# Fitting an antibody to a loop and strand of a sulfur carrier protein

A loop of small residues offers a binder little to grip. The site here centres on such a loop, flanked by a strand and helical segments, so an antibody must contend with exposed backbone, modest hydrophobic patches and scattered polar groups. The target is the molybdopterin synthase sulfur carrier subunit from Nitrospirota, and the binder is an antibody Fv.

Target sequence: MAQVKLFGMLKTLVAGVNILDMPLADGAQVKDLVDALYVQYPTLGELLRQKKVVVSVNQEIAHWETTLAESDEIALLPPFAGGA

Starting Fv: VH: QVQLTESGPGLVAPSQSLSITCTVSGFSLTSSNVHWVRQPPGKGLEWLVVIIPDGGTRYNSALKSRLSISKDNSKSQVFLKMNSLQTDDTAMYYCARGNAMDYWGQGTTLTVSS VL: DIELTQSPATLSVTPGDSVSLSCRASQSIEDNLHWYQQKSHESPRLLIKYATTLESGIPSRFSGSGSGTDFTLSINSVETEDFGMYFCQQNQQLPLTFGGGTKLEIK

Predicted structure:
Amino acid sequence: MAQVKLFGMLKTLVAGVNILDMPLADGAQVKDLVDALYVQYPTLGELLRQKKVVVSVNQEIAHWETTLAESDEIALLPPFAGGA
Amino acid sequence: QVQLTESGPGLVAPSQSLSITCTVSGFSLTSSNVHWVRQPPGKGLEWLVVIIPDGGTRYNSALKSRLSISKDNSKSQVFLKMNSLQTDDTAMYYCARGNAMDYWGQGTTLTVSS
Amino acid sequence: DIELTQSPATLSVTPGDSVSLSCRASQSIEDNLHWYQQKSHESPRLLIKYATTLESGIPSRFSGSGSGTDFTLSINSVETEDFGMYFCQQNQQLPLTFGGGTKLEIK
């Protein structure tokens, strides 16, 4: 299970929660996480696919091909221009 | 003003299905989550399910095989269905708005009895 | 699942007393803890959101504190209308869970 932290307005897209537990297979990449999120949270997933929401892994901006480990700290960051 | 109102059948027999409606006013279902929460007589609160603005749903896993939630944004209505009712499904059923559940309906009582 | 443990189960007080109600989470929930009051035959009423933020329209004698795993609801000078059940609830992650409640009753 990977824990994905959400910040700011993104919480509304996931029922207001701060953390999502996402099952990931060994060797999963950021793109696989995005696909899993799209299935469960279509609006969040679409924003991720459009790169309007940024994926951070261990406090670094991640690429689609970045491999994820269970111990990784994963965060979804809103666009800096989208806040109220 | 924000208001939520539940309506349902009151009394149903075991093995039947529950259908209850939450009618909302003072906010849009396209901007706020709506939750269903139940409370058996004299007991605590149990979260059942949420529907989020884009129509996404998340269920309490203990009940998800028996629950479905949907909504009609234009009618400001959220619908809960529960199948295969048992006597321990007897409870007050509430709908509640938002991430912090800042507004609740008055509740509708369901009694499951033969 | 995150379990919330409320204590005490029952608290008997005289109007005018000040009281504290405890909610403990089985893992860190940061500040994602909300407090509700439920009077007999009524729906729950939000008192405190995000551990410390007083909801609009709630009397200032109510306050919340804590973060992480240990949270407190405080009532300064309990009034007769304050008797009833108090529940904590977390929205750190799904499933959303409630504590078992504390009953505040007149001594």
């Amino acid at each position: 299970m990977a824990q994905v932290k959400l910040f700011g307005m993104l919480k509304t897209l996931v029922a207001g929660v701060n953390i999502l537990d996402m099952p990931l297979a060994d060797g999963a990449q950021v793109k696989d996480l995005v696909d899993a999120l799209y299935v469960q949270y279509p609006t969040l997933g679409e924003l991720l696919r459009q790169k309007k929401v940024v994926v951070s892994v261990n406090q670094e901006i991640a690429h689609w091909e970045t491999t994820l480990a269970e111990s990784d700290e994963i965060a979804l960051l809103p666009p800096f221009a989208g806040g109220a | 003003q924000v208001q939520l109102t539940e309506s349902g059948p009151g009394l149903v027999a075991p093995s039947q299905s529950l259908s209850i409606t939450c009618t909302v006013s003072g906010f849009s279902l396209t901007s706020s989550n709506v939750h269903w929460v139940r409370q058996p007589p004299g007991k605590g609160l149990e979260w059942l399910v949420v529907i989020i603005p884009d129509g996404g749903t998340r269920y309490n896993s203990a009940l998800k095989s028996r629950l479905s939630i949907s909504k009609d944004n234009s009618k400001s209505q959220v619908f809960l269905k529960m199948n295969s009712l048992q006597t321990d499904d007897t409870a007050m059923y509430y709908c509640a708005r938002g991430n912090a559940m800042d507004y609740w309906g008055q509740g509708t009582t369901l009694t499951v009895s033969s | 699942d995150i379990e919330l443990t409320q204590s005490p189960a029952t608290l008997s007080v005289t109007p005018g007393d000040s009281v504290s109600l405890s909610c403990r989470a089985s893992q860190s929930i940061e500040d994602n803890l909300h407090w509700y009051q439920q009077k007999s035959h009524e729906s729950p009423r939000l008192l405190i959101k995000y551990a410390t933020t007083l909801e609009s329209g709630i009397p200032s004698r109510f306050s919340g504190s804590g973060s992480g795993t240990d949270f407190t609801l405080s009532i300064n000078s309990v009034e007769t209308e304050d008797f009833g059940m108090y529940f904590c609830q977390q929205n750190q992650q799904l499933p959303l869970t409630f504590g078992g409640g504390t009953k505040l009753e007149i001594k």

All structures and binding effects described here are computed estimates and would need testing at the bench. Antibody residues are labelled heavy or light and numbered sequentially along each chain; residues without a chain label belong to the target.

At the start, the heavy chain covers Ala15 and Gly16 in the loop and reaches Gln40, Tyr41 and Thr43. The light chain follows the target from Val17 into the strand at Ile19 and Asp21. Each variant is compared with the template, the best design up to that point.

## 1. Light L94F

Light Leu94, in CDR-L3, rests against Val17. The calculation favors phenylalanine here, and this variant becomes the template. The ring keeps Val17 and also reaches Leu20, probably covering more of a hydrophobic patch than leucine can. Elsewhere, heavy Asp54 picks up Pro42 and heavy Asn99 picks up Ala15, while heavy Arg58 loses some contact with Gln40 and Tyr41.

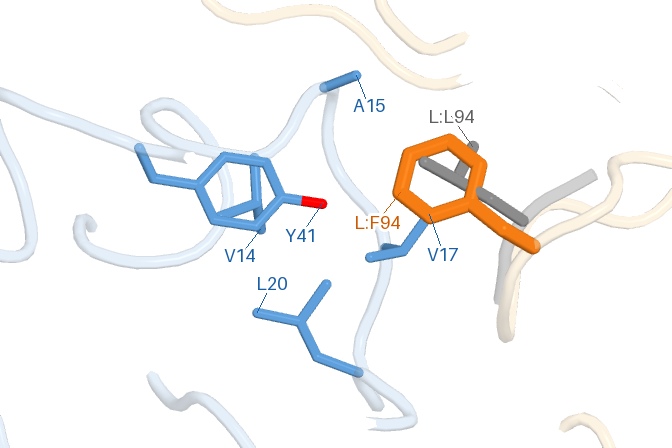
Light L94F near Val17 and Leu20, with the old side chain gray, the new one orange and target residues blue. Throughout, dashed lines are the polar contacts of just the one model drawn; the text counts only contacts that most of the models share.

## 2. Heavy D54L

Heavy Asp54, in CDR-H2, lies against Pro42 and Thr43 and hydrogen bonds to both the side chain and backbone of Thr43. Leucine is disfavored, so the template stands. It still touches Thr43, but the hydrogen bonds and the Pro42 contact are gone. A new contact between heavy Ile52 and Val14 apparently cannot make up for leaving the threonine without a polar partner.

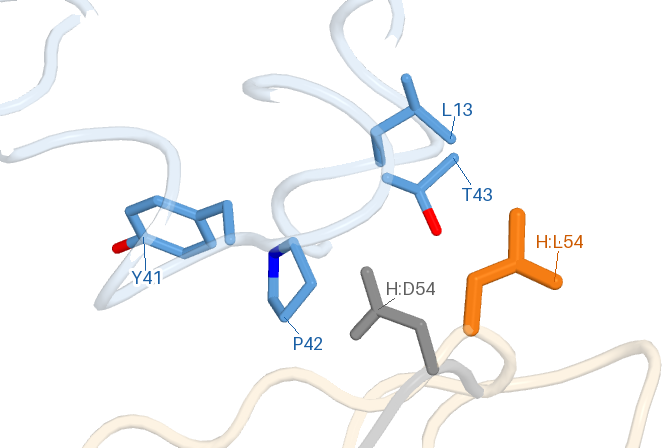
Heavy D54L beside Pro42 and Thr43.

## 3. Light N32L

Light Asn32, in CDR-L1, only grazes Gly16 and Asn18. This substitution is disfavored by the calculation and is dropped. Leucine makes firmer contact with Asn18, and light Asn91 gains a hydrogen bond to the Ala15 backbone. Those gains do not explain the result, though a hydrocarbon side chain may sit poorly among the loop's polar groups.

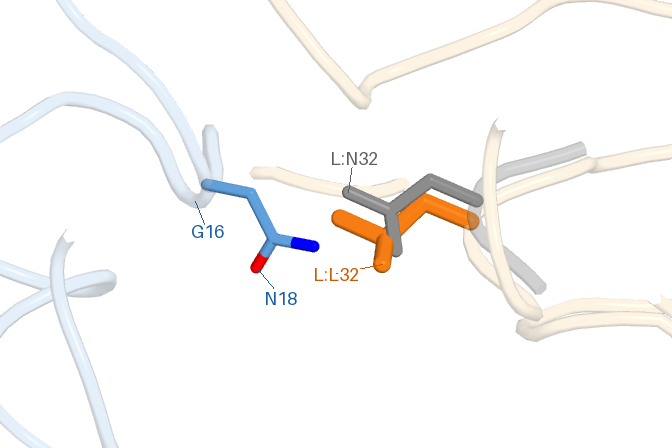
Light N32L next to Gly16 and Asn18.

## 4. Heavy N33P, heavy N99R and light Q92L

Heavy Asn33 touches Ala15, and heavy Asn99 touches Ala15 and Gly16. Light Gln92 pairs its backbone with Asn18 and Ile19 and makes a further hydrogen bond to Asn18. The calculation strongly disfavors the combination, and none of it is kept.

Heavy Pro33 retains Ala15, and heavy Arg99 extends to Thr12. Light Leu92 preserves the backbone pairing and leans on Ile19, but lacks the extra bond to Asn18. That loss, the proline's constraint or the arginine's bulk and charge could each contribute.

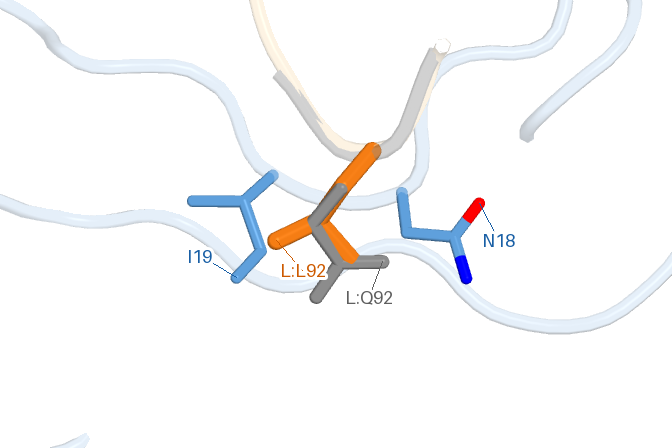
Light Q92L alongside Asn18 and Ile19.

## 5. Heavy N99D

Heavy Asn99, in CDR-H3, sits against Ala15 and Gly16. Aspartate is favored and joins light Phe94 in the template. It touches the same residues, while heavy Ile52 eases away from Ala15, so the contacts offer no clear explanation. Since the two side chains are nearly the same shape, the negative charge is a plausible cause.

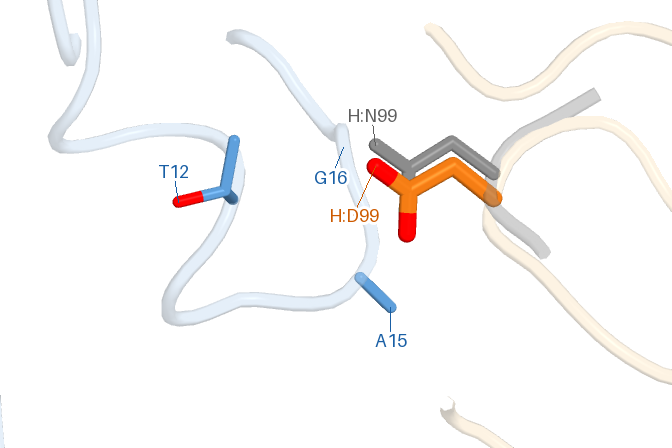
Heavy N99D near Thr12, Ala15 and Gly16.

## 6. Heavy D54Y, heavy G56R and light N32Y

Heavy Asp54 is hydrogen bonded to Thr43, and heavy Gly56 skims Gln40 and Pro42. In the current template, light Asn32 bonds to the Gly16 backbone. Together the substitutions are strongly disfavored, and the template is unchanged.

The antibody shifts on the target. Heavy Arg56 pairs its backbone with Gln40, and light Tyr32 bonds to Lys11 and Asn18. However, the bonds to Thr43 and Gly16 disappear, as does light Gln93's contact with Ile19. The added bulk may displace the Fv, though no single substitution can be blamed.

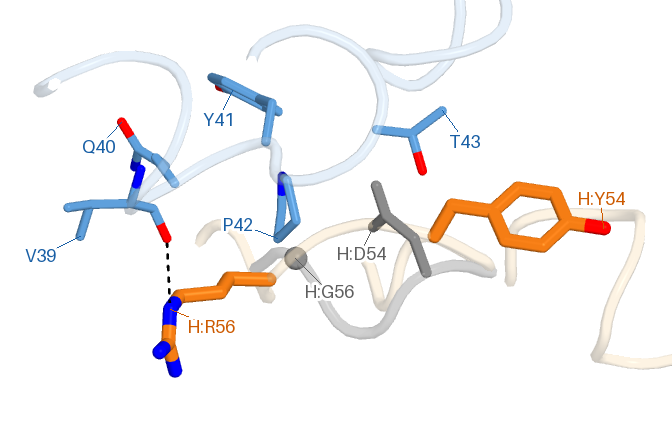
Heavy D54Y and G56R along the target from Val39 to Thr43.

## 7. Heavy G56H

Heavy Gly56, in CDR-H2, makes only glancing contact with Gln40 and Pro42. The calculation disfavors histidine, and glycine stays. The new residue bonds to the Gln40 backbone and lies against Gln40, Tyr41 and Pro42. Heavy Arg58 regains Tyr41, but heavy Asp54 loses Pro42. The richer contacts do not account for the outcome; the CDR may depend on glycine's backbone freedom.

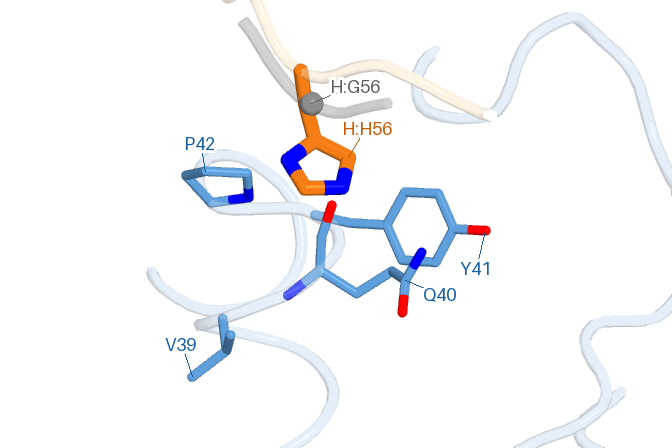
Heavy G56H facing Gln40, Tyr41 and Pro42.

## 8. Heavy V50M

Heavy Val50, in CDR-H2, meets the methyl group of Ala15. Methionine is strongly disfavored and is not carried forward. It touches the same alanine and gains no other partner, so the contacts leave the large penalty unexplained. One possibility is that the longer side chain crowds the space that receives the loop.

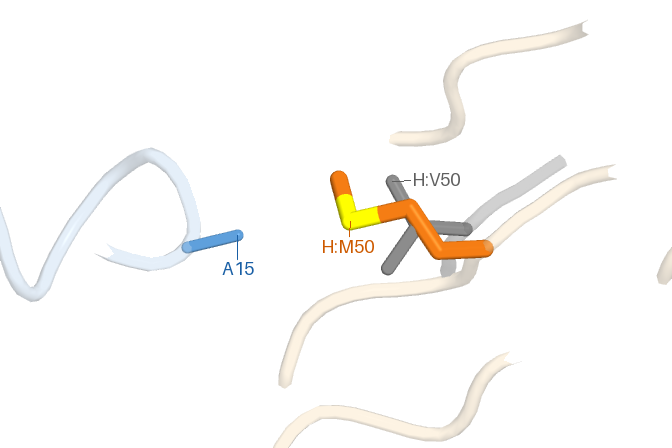
Heavy V50M against Ala15.

## 9. Light N32W

Light Asn32 holds the Gly16 backbone through a hydrogen bond. The calculation comes out strongly against tryptophan, leaving the template as it is. The indole reaches Lys11, Val17 and Asn18, but the bond is lost and the antibody moves, separating heavy Asp99 from Ala15 and light Gln93 from Ile19. Both variants with an aromatic ring here shift the pose, which, along with the leucine result, suggests a position suited to something small and polar.

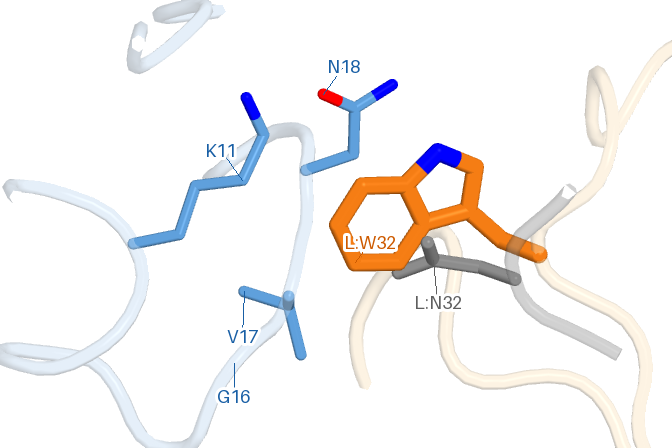
Light N32W among Lys11, Gly16, Val17 and Asn18.

## 10. Heavy N33Q, heavy I52G and light L96F

Heavy Asn33 contacts Ala15, heavy Ile52 brushes Leu13, Ala15 and Tyr41, and light Leu96 lies just within reach of Val17. This variant is strongly disfavored and set aside. The calculation cannot place it reliably on the target, so no new contacts can be described. Removing one side chain while enlarging two others may spoil the surface that cradles the loop.

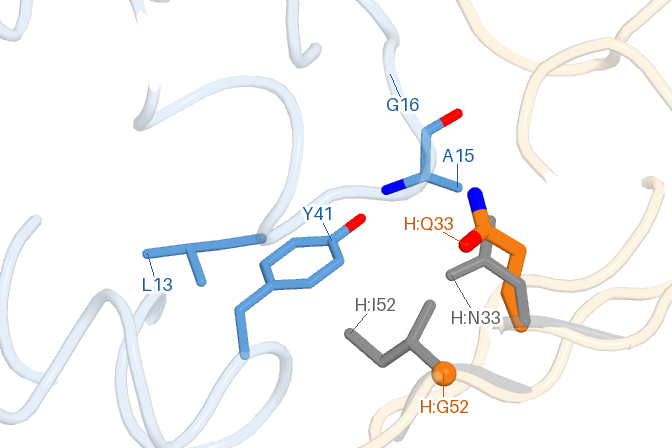
Heavy N33Q and I52G near Leu13, Ala15, Gly16 and Tyr41, with the variant laid onto the template's pose.

## 11. Heavy D99R

Heavy Asp99 lies against Ala15 and Gly16. Reversing its charge is disfavored, and aspartate remains. Arginine adds Thr12, heavy Ile52 returns to Ala15, and light Asn91 bonds to the backbone of Ala15 and Gly16. These additions do not explain the decline. With aspartate preferred over both asparagine and arginine, the position seems to suit a compact acidic residue.

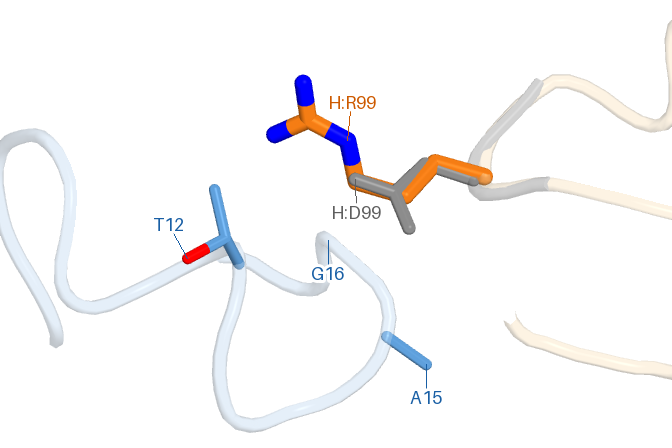
Heavy D99R near Thr12, Ala15 and Gly16.

## 12. Light E30N

In this template, light Glu30 of CDR-L1 forms a salt bridge with Lys5 on a target strand. Asparagine is disfavored by the calculation and is not adopted. Shorter and uncharged, it loses Lys5 and only skims Asn18. The missing ion pair is the likely cost.

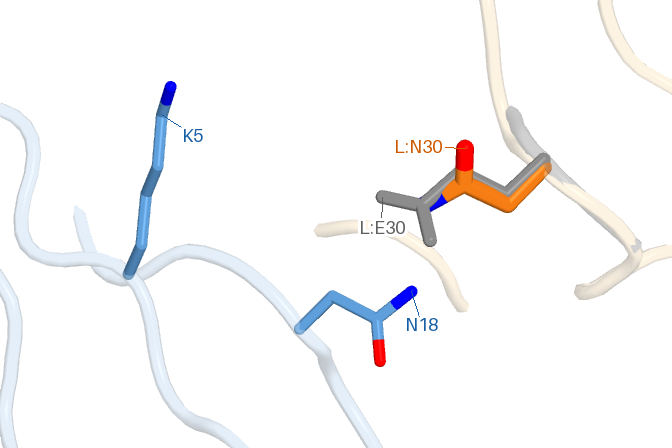
Light E30N with Lys5 and Asn18.

## 13. Light Q93M

Light Gln93, in CDR-L3, rests on Ile19. The calculation is essentially indifferent to methionine, and the template keeps glutamine. Methionine holds Ile19 and also touches Asp21. Either side chain can probably cover the isoleucine, while a thioether has little to offer a carboxylate.

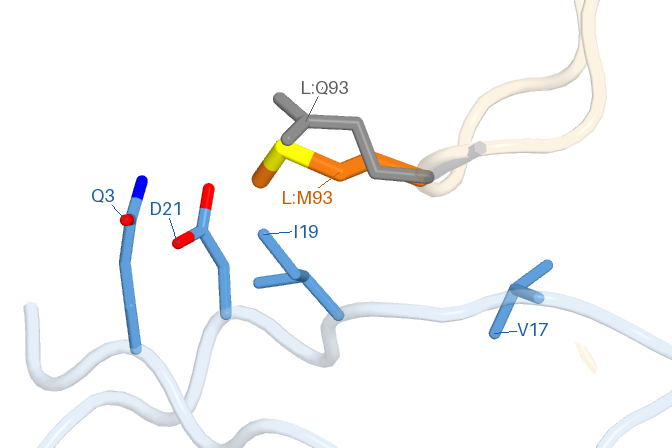
Light Q93M beside Ile19 and Asp21.

## 14. Heavy V50T, light N91M and light F94L

Heavy Val50 contacts Ala15, light Asn91 lightly borders the loop from Ala15 to Asn18, and light Phe94 covers Val17 and Leu20. The calculation strongly disfavors this set, so all three residues stay.

Heavy Thr50 and light Met91 keep much the same contacts, but light Leu94 gives up Leu20. Light Asn32 loses its bond to Gly16 and heavy Asp99 loses Ala15, although heavy Ile52 and Arg58 gain contacts. Undoing the favored phenylalanine probably contributes; the shares of the other substitutions are unknown.

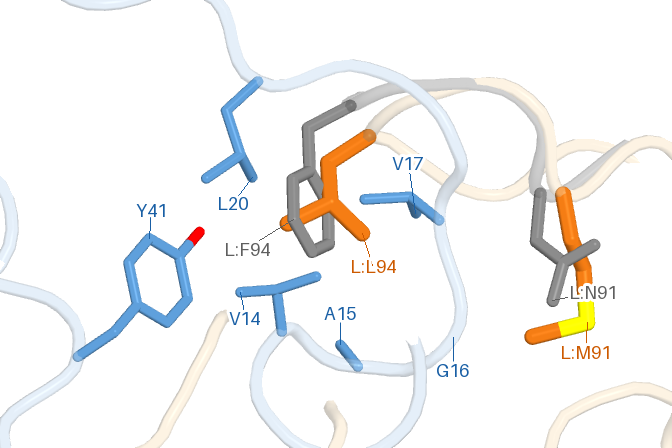
Light F94L and N91M around Ala15, Gly16, Val17 and Leu20.

## 15. Heavy P53K, heavy D54K and light Q93K

Heavy Pro53 has no consistent target contact, heavy Asp54 engages Pro42 and Thr43, and light Gln93 rests on Ile19. The three lysines are favored as a group, and all enter the template.

Heavy Lys53 reaches Thr12. Heavy Lys54 lies against Leu13 and Thr43 and bonds to Thr43 through its own backbone, retaining a polar link that leucine and tyrosine lacked. Light Lys93 keeps Ile19 and forms a salt bridge with Asp21. Heavy Ile52 also gains Val14, and heavy Arg58 settles against Gln40 and Tyr41. Lysine's long hydrocarbon stem and charged tip plausibly suit these mixed surfaces, but no variant isolates any one of the three.

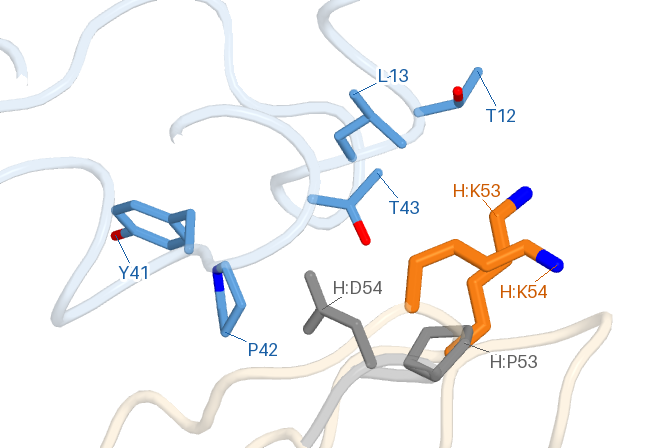
Heavy P53K and D54K near Thr12, Leu13 and Thr43.

## 16. Heavy I52L

Heavy Ile52, in CDR-H2, now fits against Val14 and Tyr41. Its isomer is disfavored, and isoleucine is retained. Leucine keeps Tyr41 but trades Val14 for Ala15. Heavy Asp99 gains a bond to the Gly16 backbone, while heavy Val50 loses Ala15 and heavy Arg58 loses Gln40 and Tyr41. Moving the branch point seems enough to disturb the neighbouring packing.

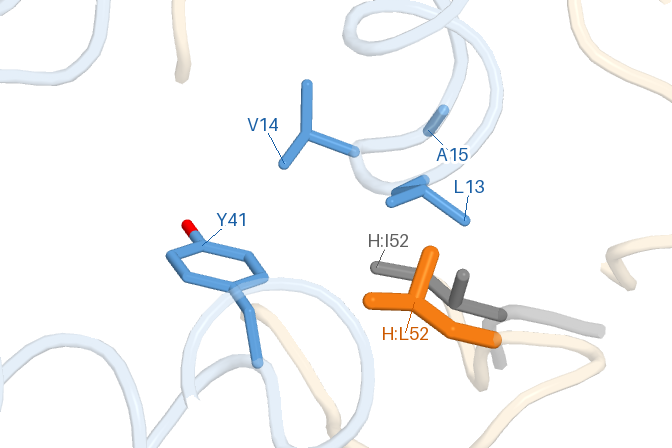
Heavy I52L among Val14, Ala15 and Tyr41.

## 17. Light Q92N

Light Gln92, in CDR-L3, pairs its backbone with Asn18 and Ile19, and also rests against Asn18 with an additional hydrogen bond. Asparagine is neither favored nor disfavored, so the template stands. The hydrogen bonds survive, although the close fit against Asn18 is lost, along with heavy Arg58's contacts with Gln40 and Tyr41. The bonding appears to matter more than the length of the amide side chain.

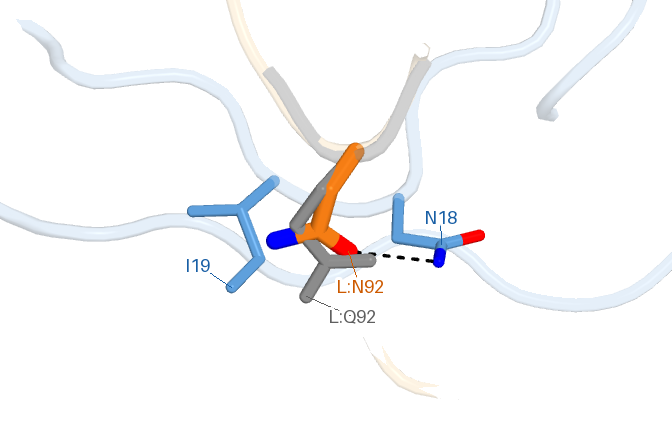
Light Q92N alongside Asn18 and Ile19.

## The resulting design

The best design is variant 15, which carries heavy P53K, D54K and N99D with light Q93K and L94F. The calculation favors it strongly over the starting Fv and models its interface with confidence.

Final Fv: VH: QVQLTESGPGLVAPSQSLSITCTVSGFSLTSSNVHWVRQPPGKGLEWLVVIIKKGGTRYNSALKSRLSISKDNSKSQVFLKMNSLQTDDTAMYYCARGDAMDYWGQGTTLTVSS VL: DIELTQSPATLSVTPGDSVSLSCRASQSIEDNLHWYQQKSHESPRLLIKYATTLESGIPSRFSGSGSGTDFTLSINSVETEDFGMYFCQQNQKFPLTFGGGTKLEIK

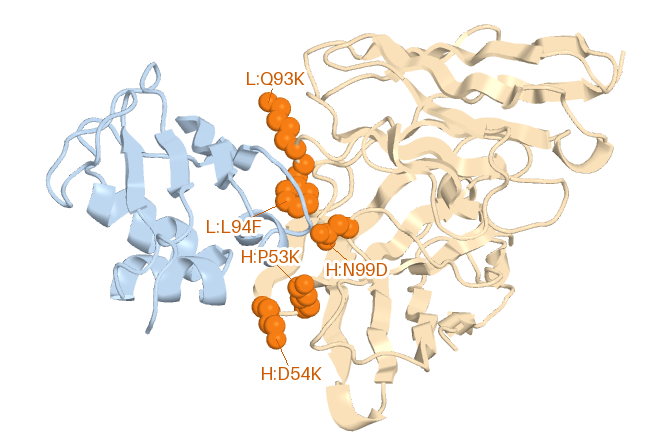
The whole final complex, with the target pale blue, the binder pale orange and side chains that differ from the start shown as orange spheres.

## What this target wants from a binder

Around the Val14 to Gly16 stretch of the loop, the predictions favor a close fit from compact residues: heavy Val50 against Ala15, heavy Ile52 against Val14 and Tyr41, and an acidic heavy Asp99. Light Asn32 and Asn91 supply hydrogen bonds to the loop's backbone. Extra bulk is rewarded at light position 94, where phenylalanine spans Ala15, Val17 and Leu20.

Along the strands, the modelled interface relies on backbone pairing from light position 92, where either glutamine or asparagine serves, and on light Glu30 opposite Lys5. Lysines at light 93 and heavy 53 and 54 are favored together, pairing with Asp21, covering Thr12 and Leu13, and keeping a hydrogen bond to Thr43.

The predictions argue against large or hydrophobic residues at light 32, methionine at heavy 50, leucine at heavy 52 or 54, histidine at heavy 56, arginine at heavy 99 and loss of the charge at light 30. Several disfavored variants add contacts, so a new contact is best judged by how well it preserves the fit and polar pairing around it.